Reading a minibinder's interface with serine O-acetyltransferase

A tryptophan, the only one in the target sequence, lies near the start of this serine O-acetyltransferase from Actinomycetota. Around it, helices offer a patch of hydrophobic side chains bordered by basic ones. The binder is a helical protein of 73 residues.

Target: MLDWLLEDYAGDFARLPRAIARFALDPEFRVISKVRHVNCLSGVRAKYASRRLRSGYPIIFAARAVAGRGFRLPHYIGVVIGDRVVMGDRCTIYQNVTLGQNRGGFPTLGNGVTVYAGSVVVGDIRIGDNAIIGANSVVTKDVPPNAIVAGAPARVIRYRDPNKDEELF

Starting binder: SKEEQEAWLQFFEIMMEADDDGKLSEEQKKTLKSIAEKLPEYKEEFDEYEELIEKGDFEEATIIFGKKLAEKN

Backbone model:
């Protein structure tokens, strides 16, 4: 049930009380733990857990949304992740981001995607691996791997250098 | 031990499934007592947690329990 959380703690008994303390005291850890819990469940249990999360915190993570390992929510406030959104591993989603439906379709994000604050990503589109979506962007079309896009509507402004870390303004 | 590890995992699951104000179901309260029996070195912490839960101070119970766990670990 807690498989991906337990990979960090299950081999170290002394560390489980620390994880519980962090859950109790750190709202960002508590929210990401609850998101992972929804992601581990299915059917009615997932729907119930998702409803509970949204009633307690200003975030929506839909019952059938999928987040891969290493999912990060640096600031969970105002995040909406719609039903059937699929994210690969190591995605990072900042505050006030919507990953949502358009005409019955939902976005699929690859691995290592970062979506900066205030952006809207909607529809049956694919966000390629390692893409970066700049703040306050509106993305309604596919984004190639390693692309940095920005604007409303979003356009490619450049491509990442795979050998360098990228900084955005 | 393995039994203690499983007790902590049960408690973590209870905390994740609790209401947002930390309210526990009657089944969850019974499970909590079983967990506490398996972790006697934390008896005082669980006793305080249970007392606060019975008073309806769910968020306070969670915060105090977390602080005391952090101090011990």
């Amino acid at each position: 049930m807690l498989d991906w959380l337990l990979e960090d703690y299950a081999g170290d008994f002394a560390r489980l009380p620390r994880a519980i303390a962090r859950f109790a005291l750190d709202p960002e850890f508590r929210v990401i733990s609850k998101v992972r819990h929804v992601n581990c469940l299915s059917g009615v249990r997932a729907k119930y857990a998702s409803r509970r999360l949204r009633s307690g915190y200003p975030i929506i993570f839909a019952a059938r949304a999928v987040a891969g390992r290493g999912f990060r929510l640096p600031h969970y406030i105002g995040v909406v992740i719609g039903d059937r959104v699929v994210m690969g591993d190591r995605c990072t989603i900042y505050q006030n981001v919507t990953l949502g439906q358009n005409r019955g379709g939902f976005p699929t994000l690859g691995n290592g995607v970062t979506v900066y604050a205030g952006s809207v990503v909607v529809g049956d589109i694919r966000i390629g691996d390692n893409a970066i979506i700049g703040a306050n962007s509106v993305v309604t079309k596919d984004v190639p791997p390693n692309a940095i896009v920005a604007g409303a509507p979003a356009r490619v402004i450049r491509y990442r250098d795979p050998n360098k870390d990228e900084e955005l303004f | 031990s393995k039994e203690e590890q499983e007790a902590w995992l049960q408690f973590f699951e209870i905390m994740m499934e609790a209401d947002d104000d930390g309210k526990l179901s009657e089944e969850q309260k019974k499970t909590l007592k079983s967990i506490a029996e398996k972790l006697p070195e934390y008896k005082e912490e669980f006793d305080e947690y249970e007392e606060l839960i019975e008073k309806g101070d769910f968020e306070e119970a969670t915060i105090i329990f977390g602080k005391k766990l952090a101090e011990k670990n």

All structures here are predicted, and each change is judged from the modelled interface rather than measured. Swaps are always in the binder, and the residues they touch belong to the target. Each mutant is compared with the working design, the best so far.

1. Problem: Binder Ser1 grazes target Phe13, Glu13 touches Met1 and pairs with Arg45, and Lys67 rests on Leu25. What does S1Y+E13V+K67L do? Solution: It underperforms in silico. Tyr1 finds no steady partner, Val13 meets Leu2, and Leu67 keeps Leu25. Binder positions 13 and 17 both lose their salt bridges to Arg45, which may contribute.

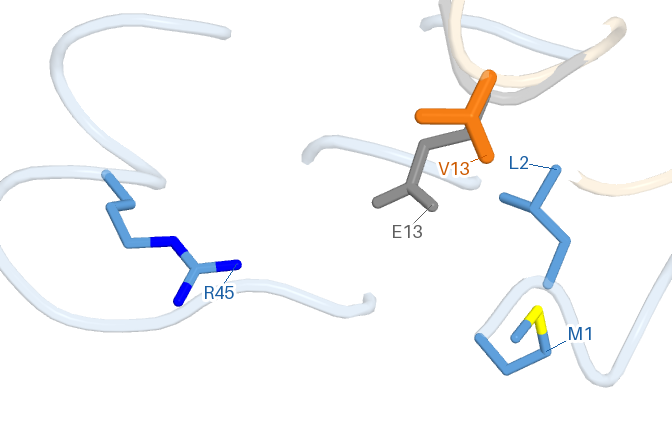
E13V beside target Met1, Leu2 and Arg45, with the old side chain gray, the new one orange and target residues blue. These views use one predicted model apiece and draw its polar contacts as dashes; the text counts only contacts that most of the models share.

2. Problem: Binder Glu17 contacts target His37, Arg45 and Arg52, Asp19 pairs with Arg52, and Asn73 touches Pro17 and Arg18. How does E17D+D19E+N73D fare? Solution: Predicted affinity decreases. Asp17 has no steady contact, Glu19 shifts to Arg30, Lys34 and Tyr57, and Asp73 pairs with Arg18. Changing the acids' reach may cost more than the new pairings repay.

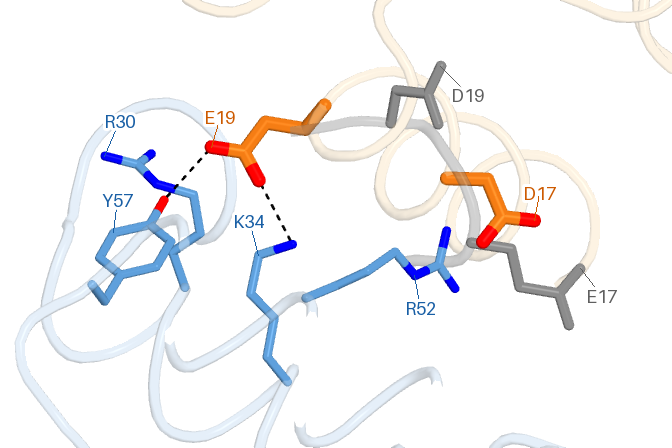
D19E and E17D near target Arg30, Lys34, Arg52 and Tyr57, with the old binder laid onto the new pose.

3. Problem: Neither binder Gln28, in helix 2, nor Glu60, in helix 4, steadily touches the target. What follows from Q28E+E60K? Solution: The ranking is essentially unchanged, and the working design stays. Both new side chains also lack steady contacts, probably explaining the indifference to charge.

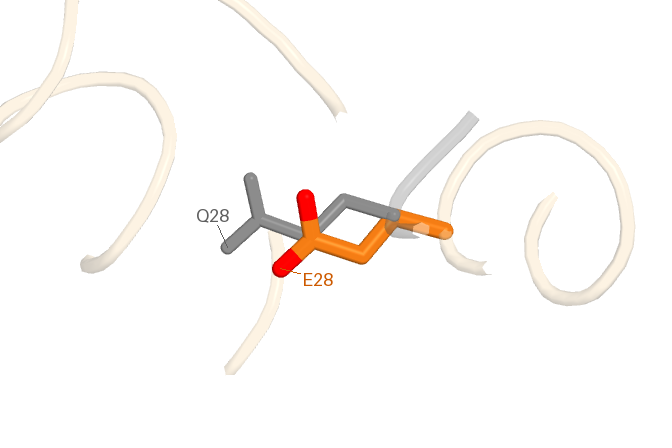
Q28E, with no target residue close enough to draw.

4. Problem: Binder Met16 spans target Leu2, Phe23, Ser33 and His37, while Gly66 skims Ala21, Ala24 and Leu25. What about M16V+G66A? Solution: The calculation disfavors it. Val16 touches Phe23, Lys34 and His37, and Ala66 meets Ala21. Valine may be too short, or the added methyl may crowd helix 4, where binder Lys67 loses Leu25.

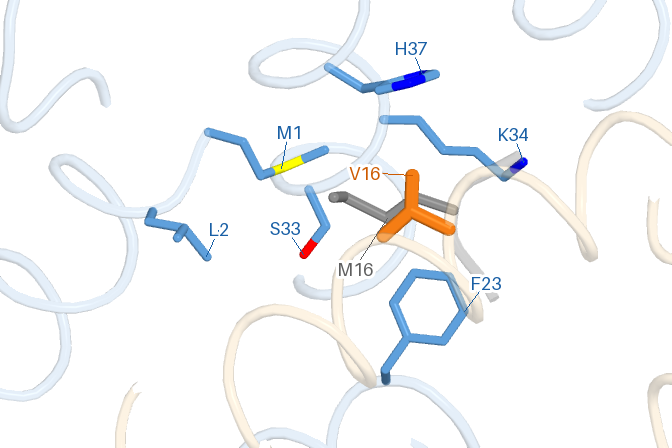
M16V among target Met1, Leu2, Phe23, Ser33, Lys34 and His37.

5. Problem: Binder Phe12, in helix 1, nestles against target Leu2, Leu5, Ile20 and Phe23, and Lys67 touches Leu25. How does F12Q+K67E compare? Solution: It outperforms in silico and becomes the working design. Gln12 contacts Trp4, Leu5 and Ile20, and Glu67 retains Leu25. The contacts do not explain the gain, though an acid might suit this arginine-rich target.

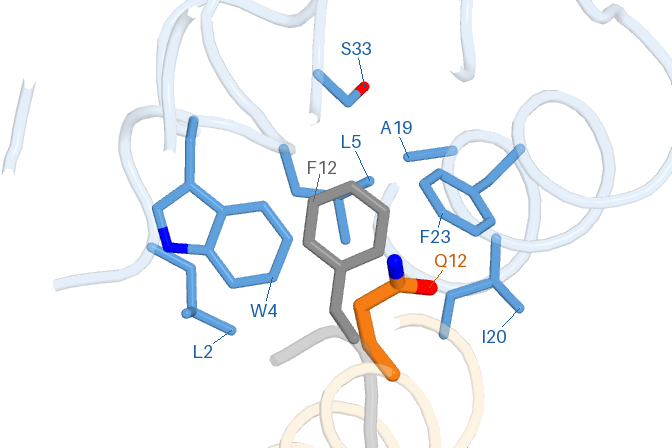
F12Q amid target Leu2, Trp4, Leu5, Ala19, Ile20, Phe23 and Ser33.

6. Problem: Binder Phe11 leans on target Ile20, and Gln12 on Trp4, Leu5 and Ile20. What happens with F11L+Q12F? Solution: Predicted affinity holds about level, so neither swap is kept. Leu11 still meets Ile20, while Phe12 adds Leu2, Ala19, Phe23, Phe29 and Ser33. Broader contact evidently does not guarantee a better prediction.

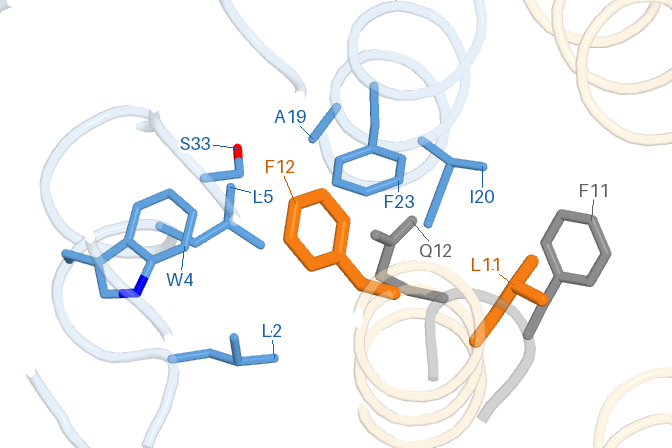
Q12F and F11L with target Leu2, Trp4, Leu5, Ala19, Ile20, Phe23 and Ser33.

7. Problem: Binder Gln12 touches target Trp4, Leu5 and Ile20, Met16 touches Trp4, Phe23, Lys34 and His37, and Tyr49 has no steady partner. What does Q12F+M16I+Y49F yield? Solution: This mutant is expected to be a stronger binder, and all three swaps carry forward. Phe12 fills its hydrophobic pocket, Ile16 sits on Phe23 and His37, and Phe49 remains off the interface. Compact isoleucine may complement the ring, but no swap is isolated.

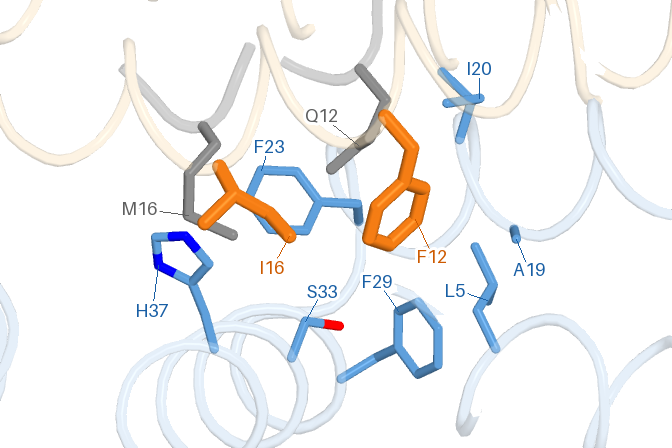
Q12F and M16I against target Leu5, Ala19, Ile20, Phe23, Phe29, Ser33 and His37.

8. Problem: Binder Ile16 touches target Phe23 and His37, Asp20 engages Lys34 and Arg52, and Gly66 lies close to Ala21, Ala24 and Leu25. Where does I16V+D20N+G66F rank? Solution: It ranks far worse. Val16 adds Lys34, Asn20 trades the Lys34 salt bridge for a hydrogen bond, and Phe66 presses on Ile20, Ala21 and Ala24. Lost charge and added bulk are both plausible causes.

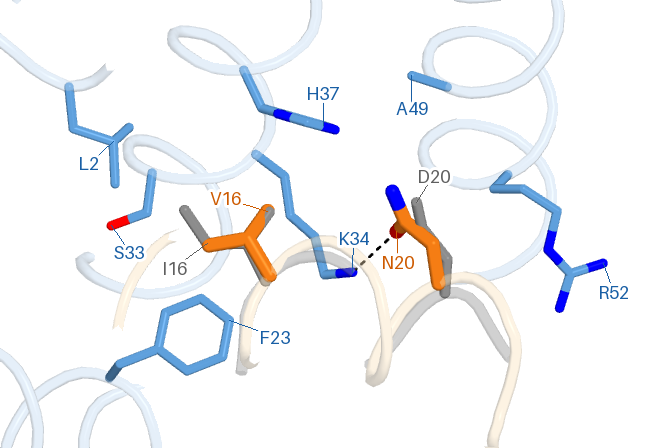
I16V and D20N near target Leu2, Phe23, Ser33, Lys34, His37, Ala49 and Arg52.

9. Problem: Binder Asp19 touches target Phe23, pairs with Lys34 and hydrogen-bonds to Tyr57, while Thr62 rests on Ala24. What does D19E+T62N change? Solution: Predicted affinity decreases sharply. Glu19 keeps both polar links but leaves Phe23 for Arg30, and Asn62 stays on Ala24. The longer acid may fit less snugly, though the contacts hardly explain so large a drop.

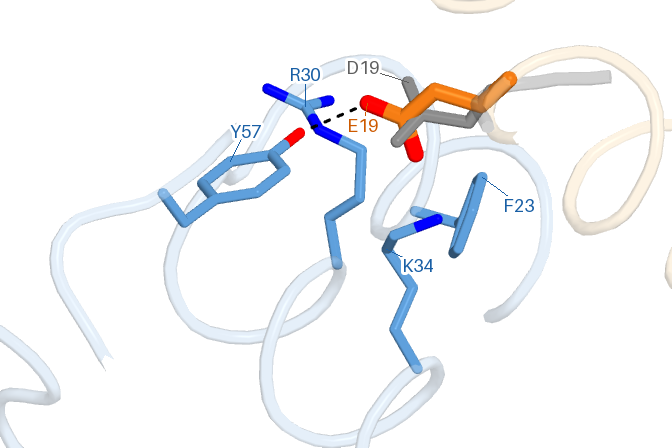
D19E with target Phe23, Arg30, Lys34 and Tyr57.

10. Problem: Binder Phe12 occupies the pocket between target Trp4 and Phe23, Glu17 grazes His37 and Arg45, and Glu45 lacks steady contact. How does F12Y+E17D+E45V perform? Solution: The calculation strongly disfavors it. Tyr12 hydrogen-bonds to Ser33 but loses Ala19 and Phe29, Asp17 only grazes His37, and Val45 gains no partner. A hydroxyl on so large a ring may fit the pocket poorly.

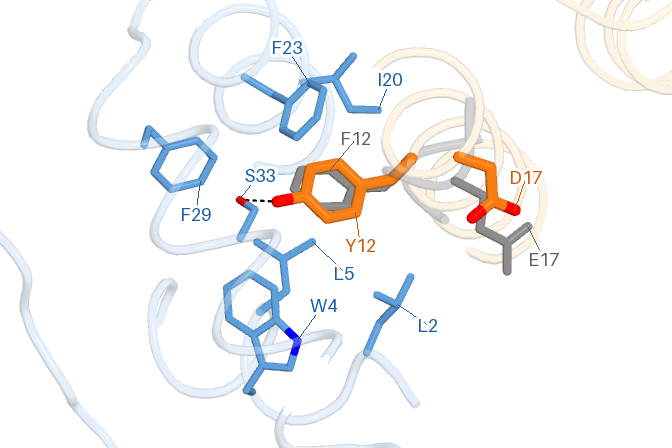
F12Y and E17D with target Leu2, Trp4, Leu5, Ile20, Phe23, Phe29 and Ser33.

11. Problem: Binder Leu9 lies against target Leu2, Leu6 and Leu16, and Glu67 against Leu25. What is the effect of L9K+E67D? Solution: A weaker binder is expected. Lys9 retains only Leu2, and the shorter Asp67 scarcely reaches Leu25. Both swaps probably sacrifice useful nonpolar packing.

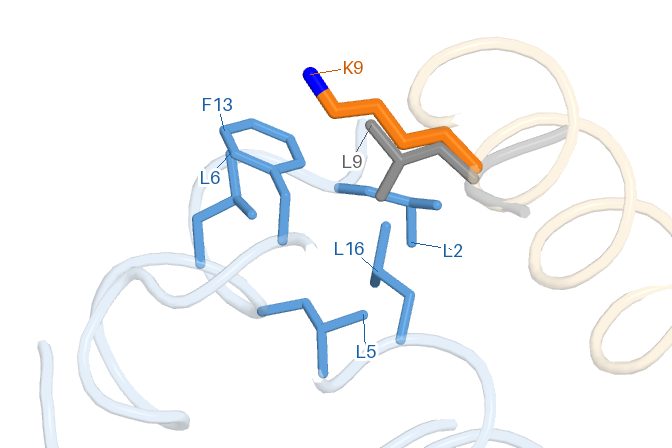
L9K beside target Leu2, Leu5, Leu6, Phe13 and Leu16.

12. Problem: Binder Gln5 touches target Phe13, Leu9 the same three leucines, and Leu69 Pro17 and Ile20. How does Q5M+L9F+L69F turn out? Solution: It underperforms badly in silico. All three keep their partners and Phe9 adds Leu5, but helix 4 loses contacts with Ala24 and Leu25, and the binder's tail releases Arg18. The larger rings may prop the binder away.

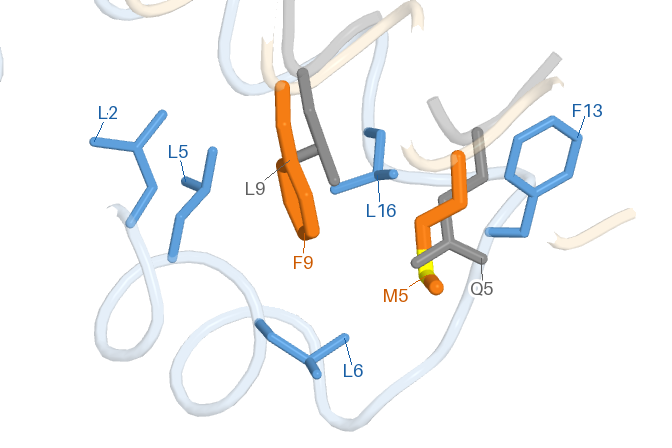
L9F and Q5M near target Leu2, Leu5, Leu6, Phe13 and Leu16.

13. Problem: Binder Phe12 fills its pocket, and Asp19 engages target Phe23, Lys34 and Tyr57. What comes of F12M+D19Y? Solution: A much weaker binder is predicted. Met12 keeps only Leu2, Leu5, Ile20 and Phe23, while Tyr19 rests on Phe23 and Arg30. Since glutamine was tolerated at 12, losing the polar links at 19 may matter more.

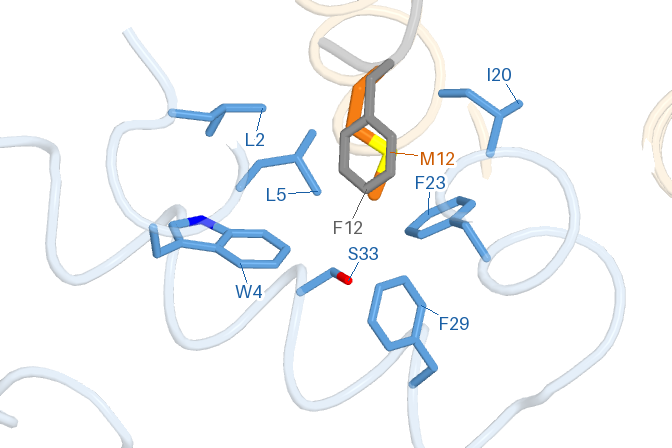
F12M amid target Leu2, Trp4, Leu5, Ile20, Phe23, Phe29 and Ser33.

14. Problem: Binder Glu17 brushes target His37 and Arg45, and Ile63 brushes Leu25. How does E17D+I63L rank? Solution: It ranks worse. Asp17 loses steady contact, and Leu63 just grazes Ala24 and Leu25. Every mutant carrying E17D has fallen behind, perhaps because aspartate reaches less far and suits helices less well.

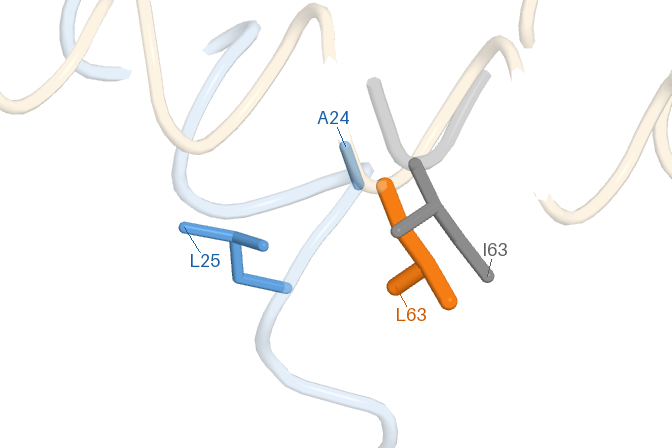
I63L beside target Ala24 and Leu25.

15. Problem: Binder Phe65 rests on target Ile20, while Asn73 touches Pro17 and makes a backbone hydrogen bond with Arg18. What does F65Y+N73R bring? Solution: Predicted affinity decreases steeply. Tyr65 hardly meets Ile20, and Arg73 only skims Arg18. Looser packing and repulsion between the arginines could both contribute.

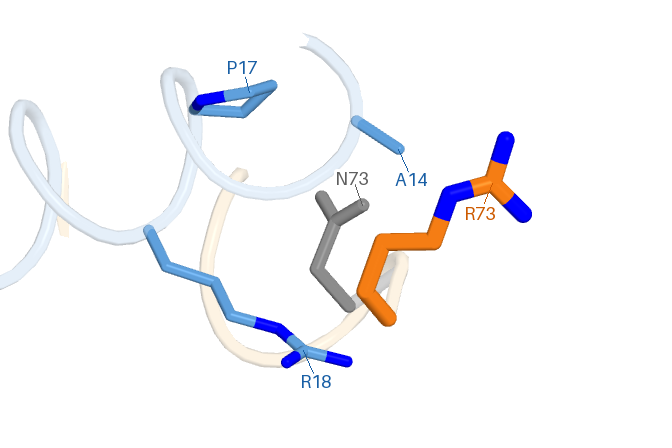
N73R near target Ala14, Pro17 and Arg18.

16. Problem: Binder Phe11 contacts target Ile20, and Thr62 contacts Ala24. What results from F11L+T62S? Solution: The calculation favors it, making it the working design. Leu11 keeps Ile20, and Ser62 only brushes Ala24. No new contact explains the gain; smaller side chains may ease the fit, although F11L with Q12F was neutral earlier.

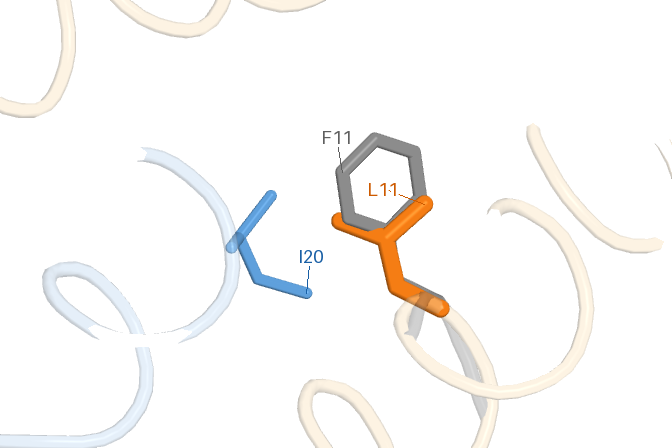
F11L against target Ile20.

17. Problem: Binder Glu13 grazes target Leu2, and loop residue Tyr42 grazes Pro17. How does E13R+Y42F compare? Solution: This mutant underperforms in silico. Arg13 skims Met1 and Leu2, and Phe42 has no steady contact. Contacts change little, so positive charge near a basic surface is only a possible cause.

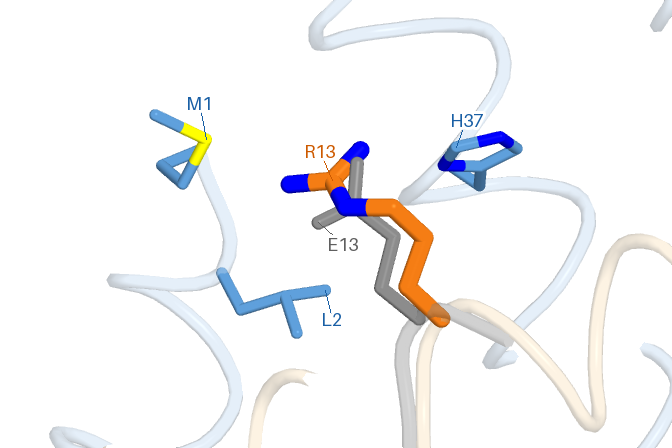
E13R near target Met1, Leu2 and His37.

The best design is mutant 16, which carries F11L+M16I+Y49F+T62S+K67E. It ranks far better than the start, with a confidently predicted interface.

Final binder: SKEEQEAWLQLFEIMIEADDDGKLSEEQKKTLKSIAEKLPEYKEEFDEFEELIEKGDFEEASIIFGEKLAEKN

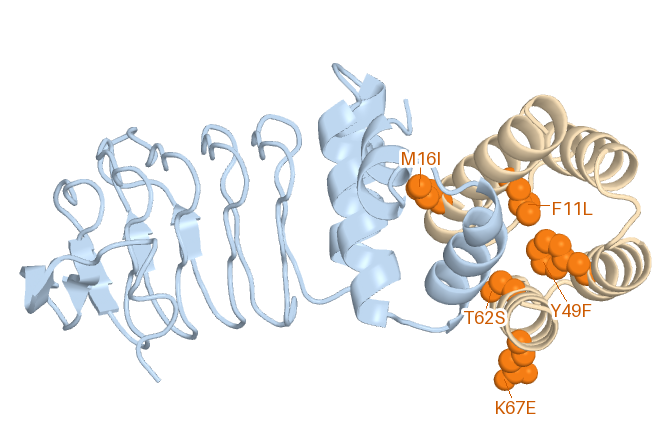
The final complex, with the target pale blue, the binder pale orange and side chains that differ from the start as orange spheres.

For this target, the predictions favor a hydrophobic helix 1 centered on Ile20 and Phe23. Binder Trp8, Leu9, Leu11, Phe12, Met15 and Ile16 supply that face. Phenylalanine at 12 contacts the pocket most broadly, though glutamine also appeared in an improved mutant. Short acids at binder 19 and 20 suit target Lys34, with further links to Tyr57 and Arg52, and binder Asp21 hydrogen-bonds to Tyr48.

Along helix 4, the predictions favor Phe65 and Leu69 against target Ile20, small residues at 62 and 66, and Glu67 beside Leu25, with binder Asn73 meeting Arg18. They disfavor mutants with extra bulk at 9, 66 or 69, tyrosine at 12 or 65, valine at 16, aspartate at 17, replacements for the acids at 19 and 20, or positive charge at 9, 13 or 73. Because swaps always came in groups, each preference remains an inference.